A surface that mixes exposed hydrophobic side chains with charged ones poses an awkward problem: a binder has to cover the greasy parts without stripping water from polar groups that it cannot partner. The site on this target, a DUF1667 domain-containing protein from Bacillota, was of that kind, with leucines and valines among acidic and basic residues across a helical stretch, a short strand and loops. The binder was a nanobody (VHH). All structures and binding outcomes described here were predicted by computer, and none was measured at the bench.

Target sequence: MKLTCIVCPLGCDIEIEEDDGKILNISGYNCPRGKLFAQTEFFNPQRMVTTIVSLDGADHPYLPVISDGEVPKKKLKHCIELLKTTRVQAPVTMGDIVLENILDTGINIIAAKTATLEK

Starting nanobody: QVQLVETGGGLVQPGGSLKLSCAASGSTDSIISMGWYRQAPGKQRELVATMLSNGSPYSEDSVKGRFTISRDNAKNTVYLQMNSLKPEDTAVYYCNAYVRSKIVKQYWGQGTQVTVSS

Folding the sequences together gives this model.
Amino acid sequence: MKLTCIVCPLGCDIEIEEDDGKILNISGYNCPRGKLFAQTEFFNPQRMVTTIVSLDGADHPYLPVISDGEVPKKKLKHCIELLKTTRVQAPVTMGDIVLENILDTGINIIAAKTATLEK
Amino acid sequence: QVQLVETGGGLVQPGGSLKLSCAASGSTDSIISMGWYRQAPGKQRELVATMLSNGSPYSEDSVKGRFTISRDNAKNTVYLQMNSLKPEDTAVYYCNAYVRSKIVKQYWGQGTQVTVSS
């Protein structure tokens, strides 16, 4: 398994040697955070949620949203499907919580943009 | 505001079946998702299955083919049909709902015990 480390500007090329779901060796990192990144990416990869939700009361029908932290990658598809059925009423300010504790992760979905009421 | 009441838990032998029910009351027109989570002793709570308001079901891989989520819109009730039960399915099963108001909030039931044992 090969990764590019994203925790620092060096962008280290990390290689994970694995057998039957176990890590045998991790190489190519230059700092302890790079090793931790590789372990997390192998066992439980994490991603930000970025998508749109339906928007009522504005001059456009969609609001961009983002999570306020990372969620497990395996939950990402379900997060997106839930957010496809979510509706938000204008006005909304960037940073406002749109949906709390998505899929019991402790992570909130927030507005990525301000939307004013149409008039 | 929404209240969730689970029923249908109990003790069952391996290979058996149970059907859980979760009835929602209150501001039920604002529900956008209902679903089931479970928590086994000493483990983190995990998603089992959800039903979106558009009728789209989702199930975790560990229960696919064995558990089926369904919804009765007239009663604001979701069901979890659990077949081919295994000892590792032993847990407290919680009903969950996402409800649209000013923000989308989640609500939980009190949980129902499912025990799979000889």
């Amino acid at each position: 398994m090969k990764l590019t480390c994203i925790v620092c500007p060096l962008g280290c090329d990390i290689e994970i040697e694995e057998d039957d779901g176990k890590i045998l060796n991790i190489s190519g990192y230059n700092c302890p955070r790079g090793k931790l990144f590789a372990q997390t990416e192998f066992f439980n990869p994490q991603r930000m949620v970025t998508t749109i939700v339906s928007l009522d009361g504005a001059d456009h029908p969609y609001l961009p949203v983002i999570s306020d932290g990372e969620v497990p990658k395996k939950k990402l598809k379900h997060c997106i499907e839930l957010l496809k059925t979510t509706r938000v009423q204008a006005p909304v300010t960037m940073g406002d919580i749109v949906l709390e504790n998505i899929l019991d992760t402790g992570i909130n979905i927030i507005a990525a943009k301000t939307a004013t009421l149409e008039k | 505001q929404v209240q969730l009441v689970e029923t249908g838990g109990g003790l069952v032998q391996p290979g058996g079946s149970l059907k859980l029910s979760c009835a929602a009351s209150g501001s039920t027109d604002s529900i956008i998702s209902m679903g089931w989570y479970r928590q086994a002793p000493g483990k983190q709570r995990e998603l089992v299955a959800t039903m979106l308001s558009n009728g789209s079901p989702y199930s975790e891989d560990s229960v696919k083919g064995r558990f089926t989520i369904s919804r009765d819109n007239a009663k604001n009730t979701v069901y979890l049909q659990m077949n081919s039960l295994k000892p590792e399915d032993t847990a407290v099963y919680y009903c969950n709902a996402y409800v649209r108001s000013k923000i989308v909030k989640q609500y939980w039931g009190q949980g129902t015990q499912v025990t799979v044992s000889s």

Numbering runs sequentially along each chain and follows no antibody convention. Each candidate was made from the current lead and compared with it, and only a superior candidate replaced it.

## Candidate 1: S56L

The CDR2 mutation S56L was superior by the score and became the current lead. Ser56 had made no lasting contact, whereas leucine just reached the target's Glu81. The nanobody's Gln106 lost its hydrogen bond to target Asn101. Leucine may have covered a little of the glutamate's carbon chain, but so light a contact hardly explained the gain.

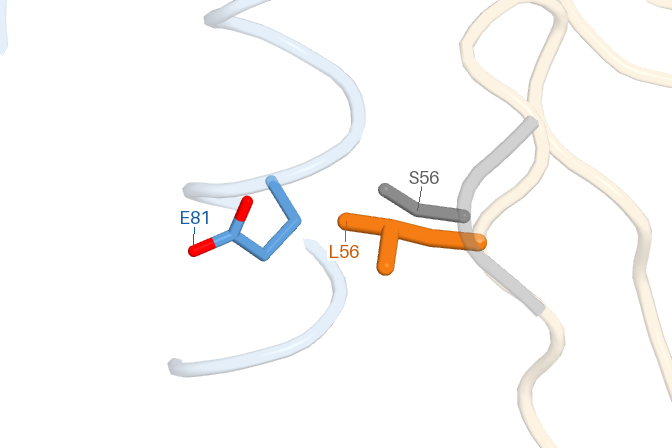
S56L is shown with the old side chain in gray, the new one in orange and target Glu81 in blue. These views use one predicted model apiece and draw its polar contacts as dashes; only those that persist from model to model count as bonds in the text.

## Candidate 2: N54T

N54T, also in CDR2, proved inferior by the score. Both asparagine and threonine only grazed target Thr85, but nanobody Tyr58 lost contact with target Glu81. Threonine branches close to the backbone and may have altered the shape of the loop.

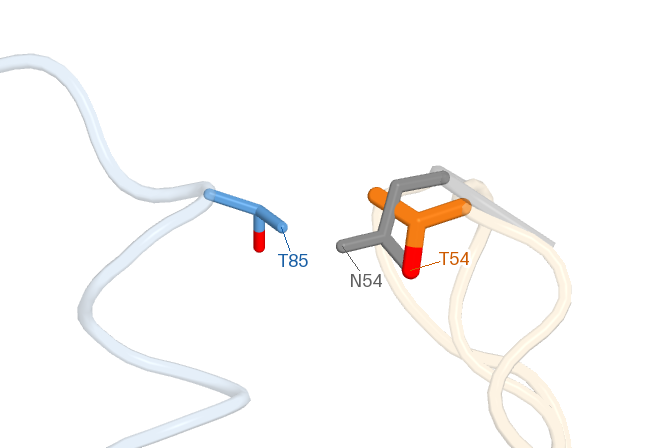
N54T is shown beside target Thr85.

## Candidate 3: Y98D

With Y98D in CDR3, the design was far inferior by the score. Tyr98 had rested against target Leu82 and Leu99 while hydrogen bonding to the backbone of Asn101 and Leu103. The mutant could not be placed reliably on the target, so its contacts were unknown. Putting a short, charged side chain beside leucines probably sacrificed hydrophobic burial and added a cost for shedding water.

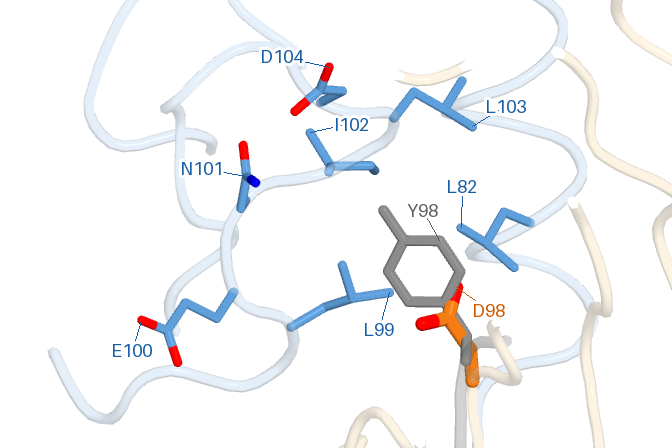
Y98D is shown with target residues including Leu82, Leu99, Asn101 and Leu103.

## Candidate 4: R100N

R100N, in CDR3, was superior by the score and was carried forward. Arg100 had lain against target Arg87, bringing like charges together, while asparagine hydrogen bonded to that residue's backbone. The nanobody's Ile32 also gained target Thr85, and its Ile103 moved from target Ile97 to Glu100. Relief of repulsion and a better fit nearby plausibly both helped.

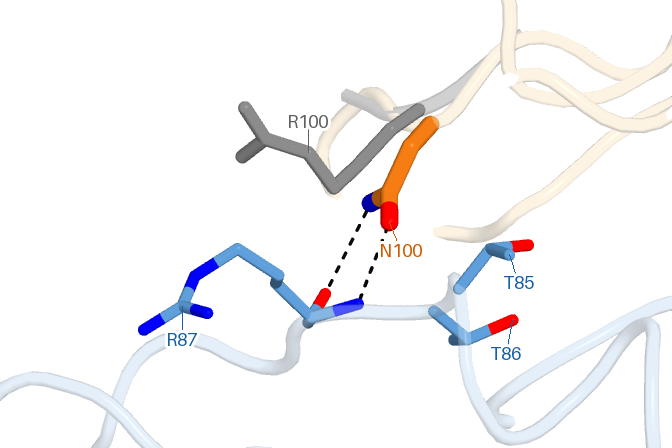
R100N is shown with target Thr85, Thr86 and Arg87.

## Candidate 5: N100T

At the same position, N100T came out inferior by the score. Threonine kept the hydrogen bond to the target's Arg87 backbone, so that bond alone was evidently insufficient. Although some contacts formed elsewhere, nanobody Ile32 left target Thr85, and nanobody Ile103 and Lys105 left target Glu100. The branched side chain may have unsettled the surrounding fit.

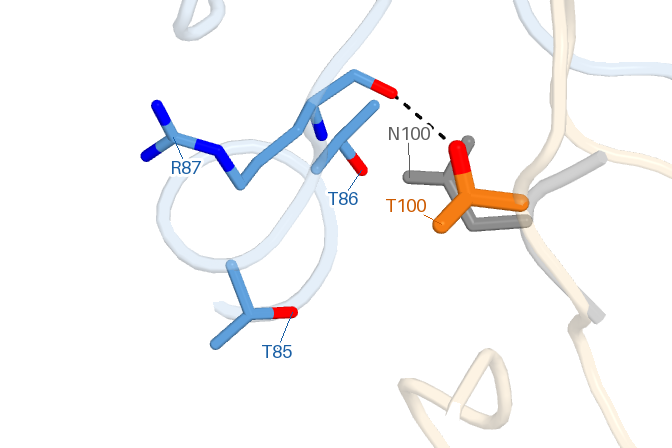
N100T is shown alongside target Thr85, Thr86 and Arg87.

## Candidate 6: V104P

The CDR3 mutation V104P left the score about level and was not kept. Val104 had contacted target Leu99 and paired its backbone with Val98 and Glu100. Proline, which has no backbone NH to donate, sat against target Thr86 instead.

The pose shifted as well. Framework Leu47 gained target Leu103 and Asp104, while the nanobody's Tyr37, Arg45 and Thr50 lost interactions with target Leu103, Asp104 and His78, respectively. These gains and losses may have cancelled.

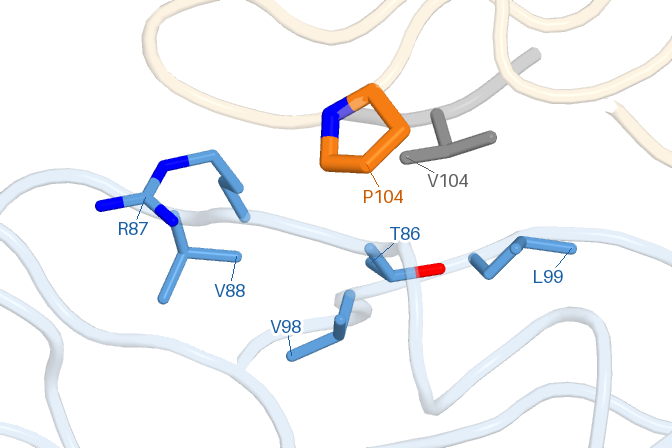
V104P is shown with target residues including Thr86, Val98 and Leu99.

## Candidate 7: N100Y

N100Y was inferior by the score, so CDR3 kept its asparagine. Tyrosine gave up the bond to the target's Arg87 backbone, lay against Arg87 and Val88, and hydrogen bonded to target Asp56 and the Gln89 backbone. Despite that wider reach, nanobody Ile32 and Ile103 lost target Thr85 and Glu100, just as with threonine. The ring may have gained its contacts at its neighbours' expense.

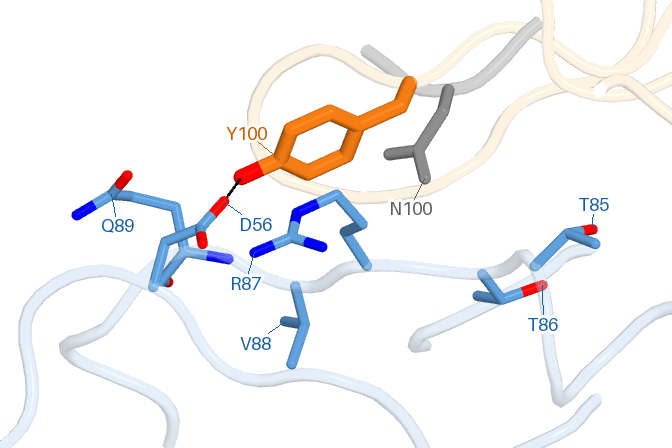
N100Y is shown with target Asp56 and the stretch from Thr85 to Gln89.

## Candidate 8: L56S

The CDR2 reversion L56S was roughly equal by the score, and leucine stayed. Serine had no lasting contact to replace leucine's with target Glu81, and nanobody Tyr58 lost that glutamate too. Leucine's earlier advantage was no longer apparent in this background.

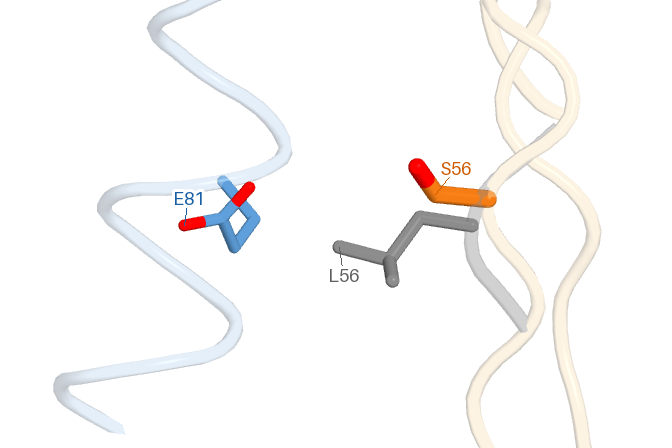
L56S is shown next to target Glu81.

## Candidate 9: I103Y and Q106H

Together, the CDR3 mutations I103Y and Q106H were superior by the score, and both entered the current lead. Where Ile103 had touched target Glu100, tyrosine spread across target Val88, Val92, Asp96 and Val98 and hydrogen bonded to Asp96. His106 exchanged glutamine's contact with target Asn101 for a hydrogen bond to the Glu100 backbone.

The pose shifted, with the same gains at nanobody Leu47 and losses at Tyr37, Arg45 and Thr50 as in candidate 6. An aromatic ring covering a cluster of valines was an appealing explanation, but neither mutation was tested alone.

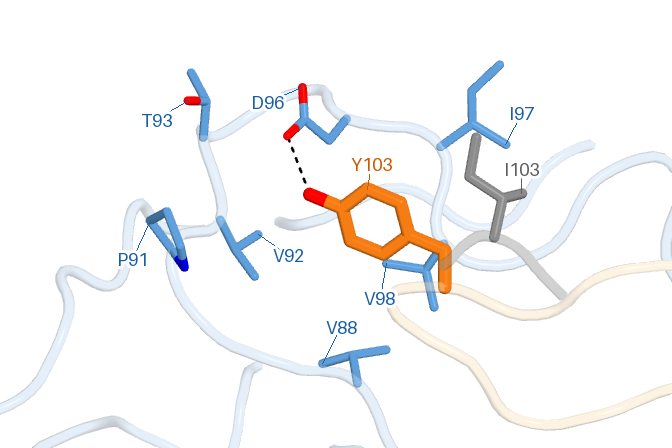
I103Y is shown with target residues including Val88, Val92, Asp96 and Val98.

## Candidate 10: Y58L

Y58L in CDR2 gave a design far inferior by the score. Tyrosine had spanned Lys75 and His78 on the target's helical stretch, whereas leucine reached only His78. Farther off, nanobody Val104 lost target Thr86. A broad, flat ring probably suited the histidine and the lysine's long chain better than a branched aliphatic group did.

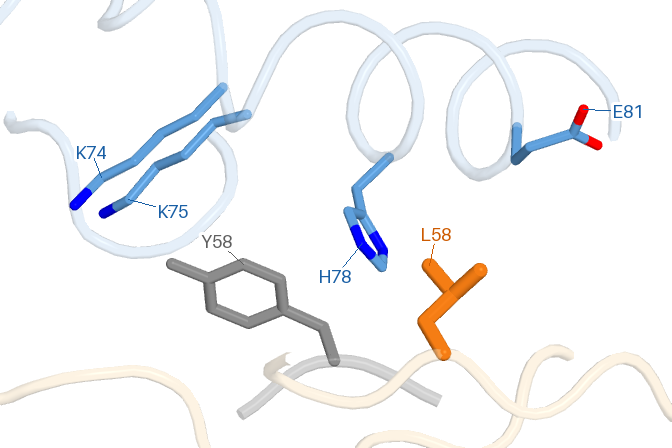
Y58L is shown with target Lys74, Lys75, His78 and Glu81.

## Candidate 11: Y98F and Y103N

Combining Y98F and Y103N in CDR3 was far inferior by the score. Phe98 stayed against target Leu82 and Leu99 but, lacking a hydroxyl, lost the bond to the Leu103 backbone. Asn103 abandoned the target's valine cluster and Asp96, only brushing Ile97. Neighbouring Lys102 also lost hydrogen bonds to the target backbone at Gln89 and Pro91. Either mutation, or both, could have caused the drop.

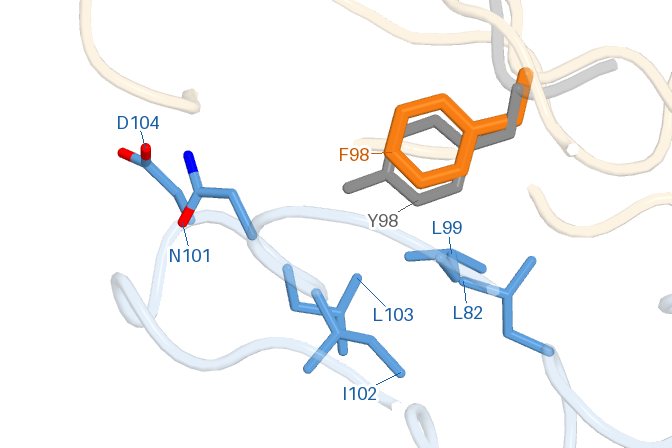
Y98F is shown with target residues including Leu82, Leu99 and Leu103.

## Candidate 12: S101K

S101K in CDR3 made no real difference to the score and was set aside. Serine and lysine alike merely skimmed target Arg87, Val88 and Gln89. The side chain probably faced mostly into solvent, where extra length and charge cost little.

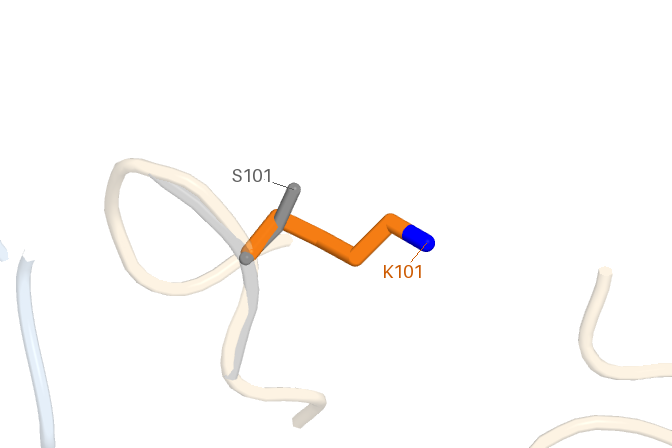
S101K is shown with no target residue close enough to be drawn.

## Candidate 13: N100S

By the score, the CDR3 mutation N100S was on a par with the current lead. Asn100 by now bonded to the target backbone at Thr85 and Arg87 and touched Thr86 and Arg87. Serine retained only the Arg87 interactions. Set beside arginine, threonine and tyrosine, this suggested a preference for small polar residues without a beta branch, although those others were tested before the pose shifted.

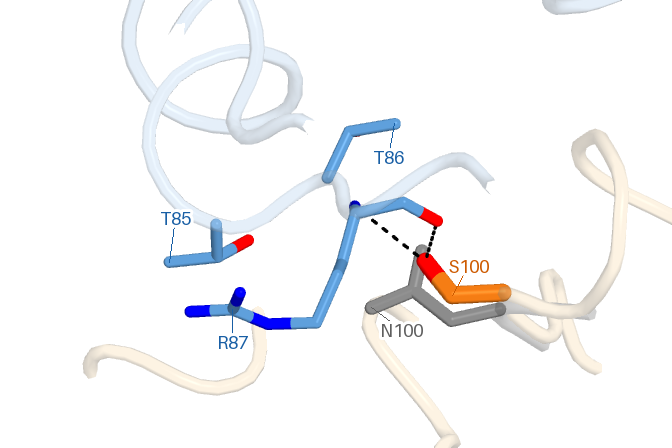
N100S is shown near target Thr85, Thr86 and Arg87.

## Candidate 14: K102Y

K102Y, further along CDR3, scored about the same and was not adopted. Like lysine, tyrosine paired its backbone with target Gln89 and bonded to the backbone of Pro91. It also lay along target Gln89, Ala90 and Pro91, to no evident benefit. This position seemed to contribute mainly through its backbone.

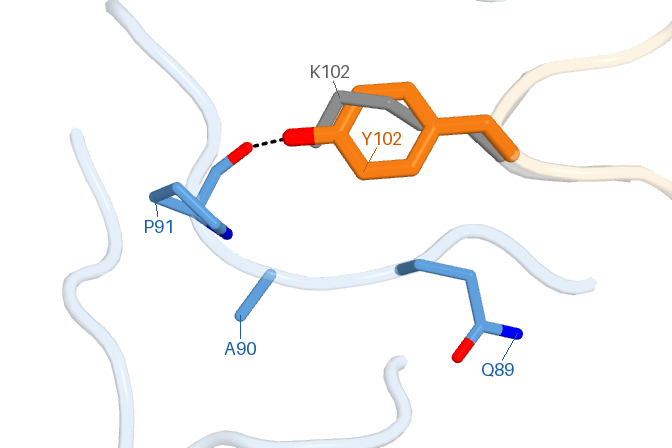
K102Y is shown with target Gln89, Ala90 and Pro91.

## Candidate 15: Y58Q

The CDR2 mutation Y58Q turned out far inferior by the score. Glutamine hydrogen bonded to target His78 and touched both His78 and Glu81, but lost tyrosine's contact with Lys75. With both a polar and a hydrophobic replacement faring badly, the aromatic surface and its reach to Lys75 looked like the important features.

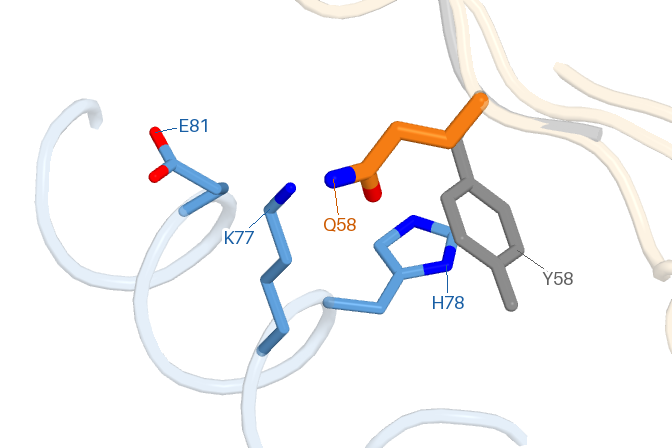
Y58Q is shown with target Lys77, His78 and Glu81, with the old binder laid onto the new pose.

## Candidate 16: L56S

Repeated in the newer background, L56S again left the score essentially unchanged, and Leu56 remained in CDR2. Leucine had leaned on target His78 and Glu81, while serine hydrogen bonded to both, and nanobody Asn54 lost its own bond to Glu81. Polar and nonpolar contacts appeared interchangeable here.

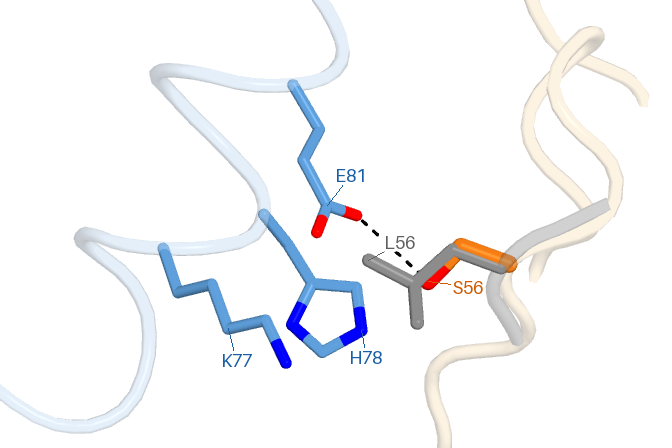
L56S is shown with target Lys77, His78 and Glu81.

## Candidate 17: S53T

S53T in CDR2 was neither superior nor inferior by the score. Serine's faint contact with target Thr85 disappeared. Nanobody Asn54 and Pro57 lost hydrogen bonds to target Glu81 and His78, respectively, while nanobody Thr50 gained contact with His78. Those bonds were perhaps worth little, or were compensated.

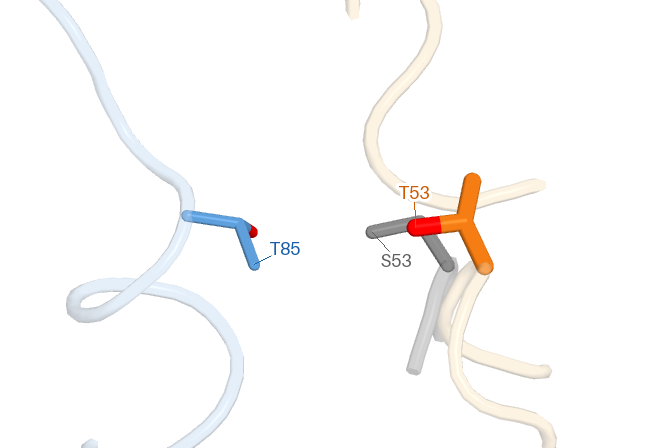
S53T is shown beside target Thr85.

## Candidate 18: K102R and Y103F

The CDR3 pair K102R and Y103F roughly matched the current lead by the score, and neither was kept. Arg102 preserved the backbone pairing with target Gln89 and the bond to Pro91. Phe103 covered the same target residues as tyrosine but made no hydrogen bond to Asp96. Unless arginine masked a loss, the ring mattered more than its hydroxyl.

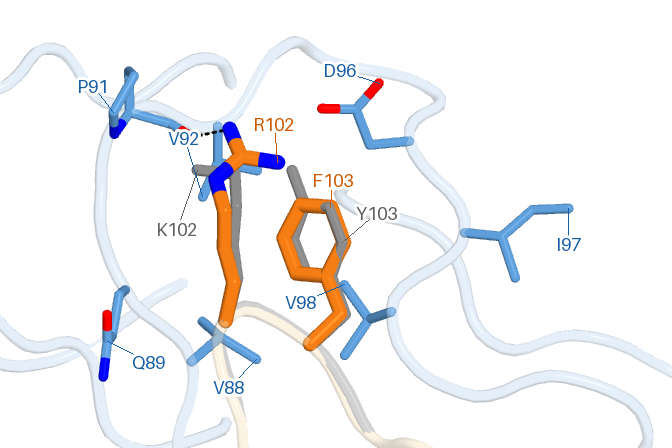
K102R and Y103F are shown with target residues including Val88, Gln89, Pro91, Val92, Asp96 and Val98.

## Candidate 19: L56H

With L56H in CDR2, the score held about steady and the current lead stood. Histidine kept leucine's contact with target Glu81 but not with His78, further evidence that this position was permissive.

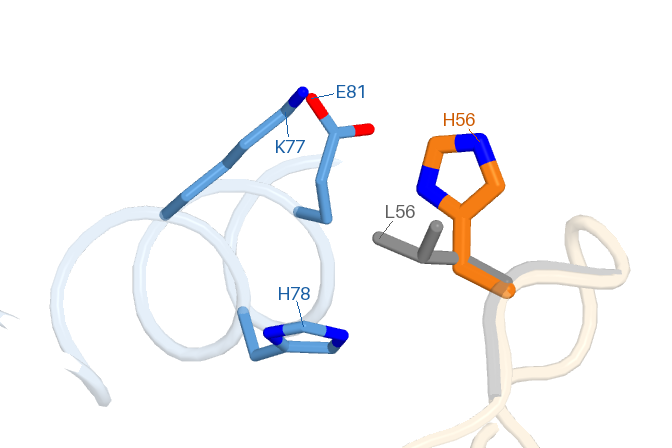
L56H is shown near target Lys77, His78 and Glu81.

## The resulting design and its lessons

The best design overall was candidate 9, carrying S56L, R100N, I103Y and Q106H. It was far superior to the starting nanobody by the score, and its interface was predicted with confidence.

Final sequence: QVQLVETGGGLVQPGGSLKLSCAASGSTDSIISMGWYRQAPGKQRELVATMLSNGLPYSEDSVKGRFTISRDNAKNTVYLQMNSLKPEDTAVYYCNAYVNSKYVKHYWGQGTQVTVSS

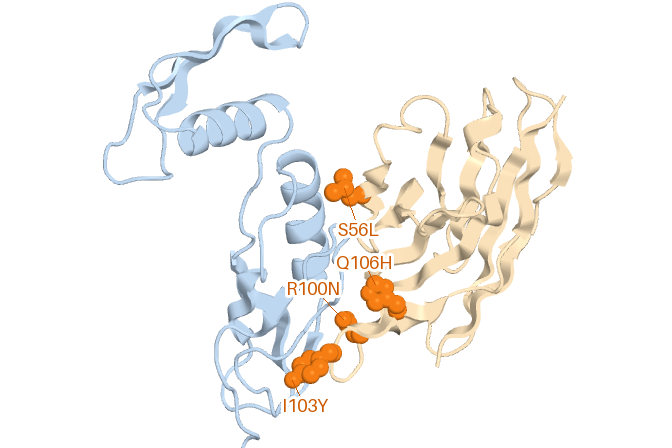
The whole final complex is shown with the target in pale blue, the binder in pale orange and the side chains that differ from the start as orange spheres.

The predictions favored aromatic side chains at three binder positions: Tyr58 against target Lys75 and His78, Tyr98 against target Leu82 and Leu99, and tyrosine or phenylalanine at 103 over the target's valine cluster. The evidence for 103 came only from paired mutations. They also favored a CDR3 that hydrogen bonded to the target's backbone, with asparagine or serine at binder position 100 and main-chain pairing at 102. Binder positions 53, 56, 101 and 102 tolerated the substitutions tried in the final background.

The changes to avoid, by these predictions, were removing those aromatic rings, placing an acidic residue at binder position 98, and using threonine at 54 or arginine, threonine or tyrosine at 100. Extra contacts alone did not reliably improve predicted binding, which seemed to depend more on keeping the rings in place and a compact polar residue beside the target's Arg87.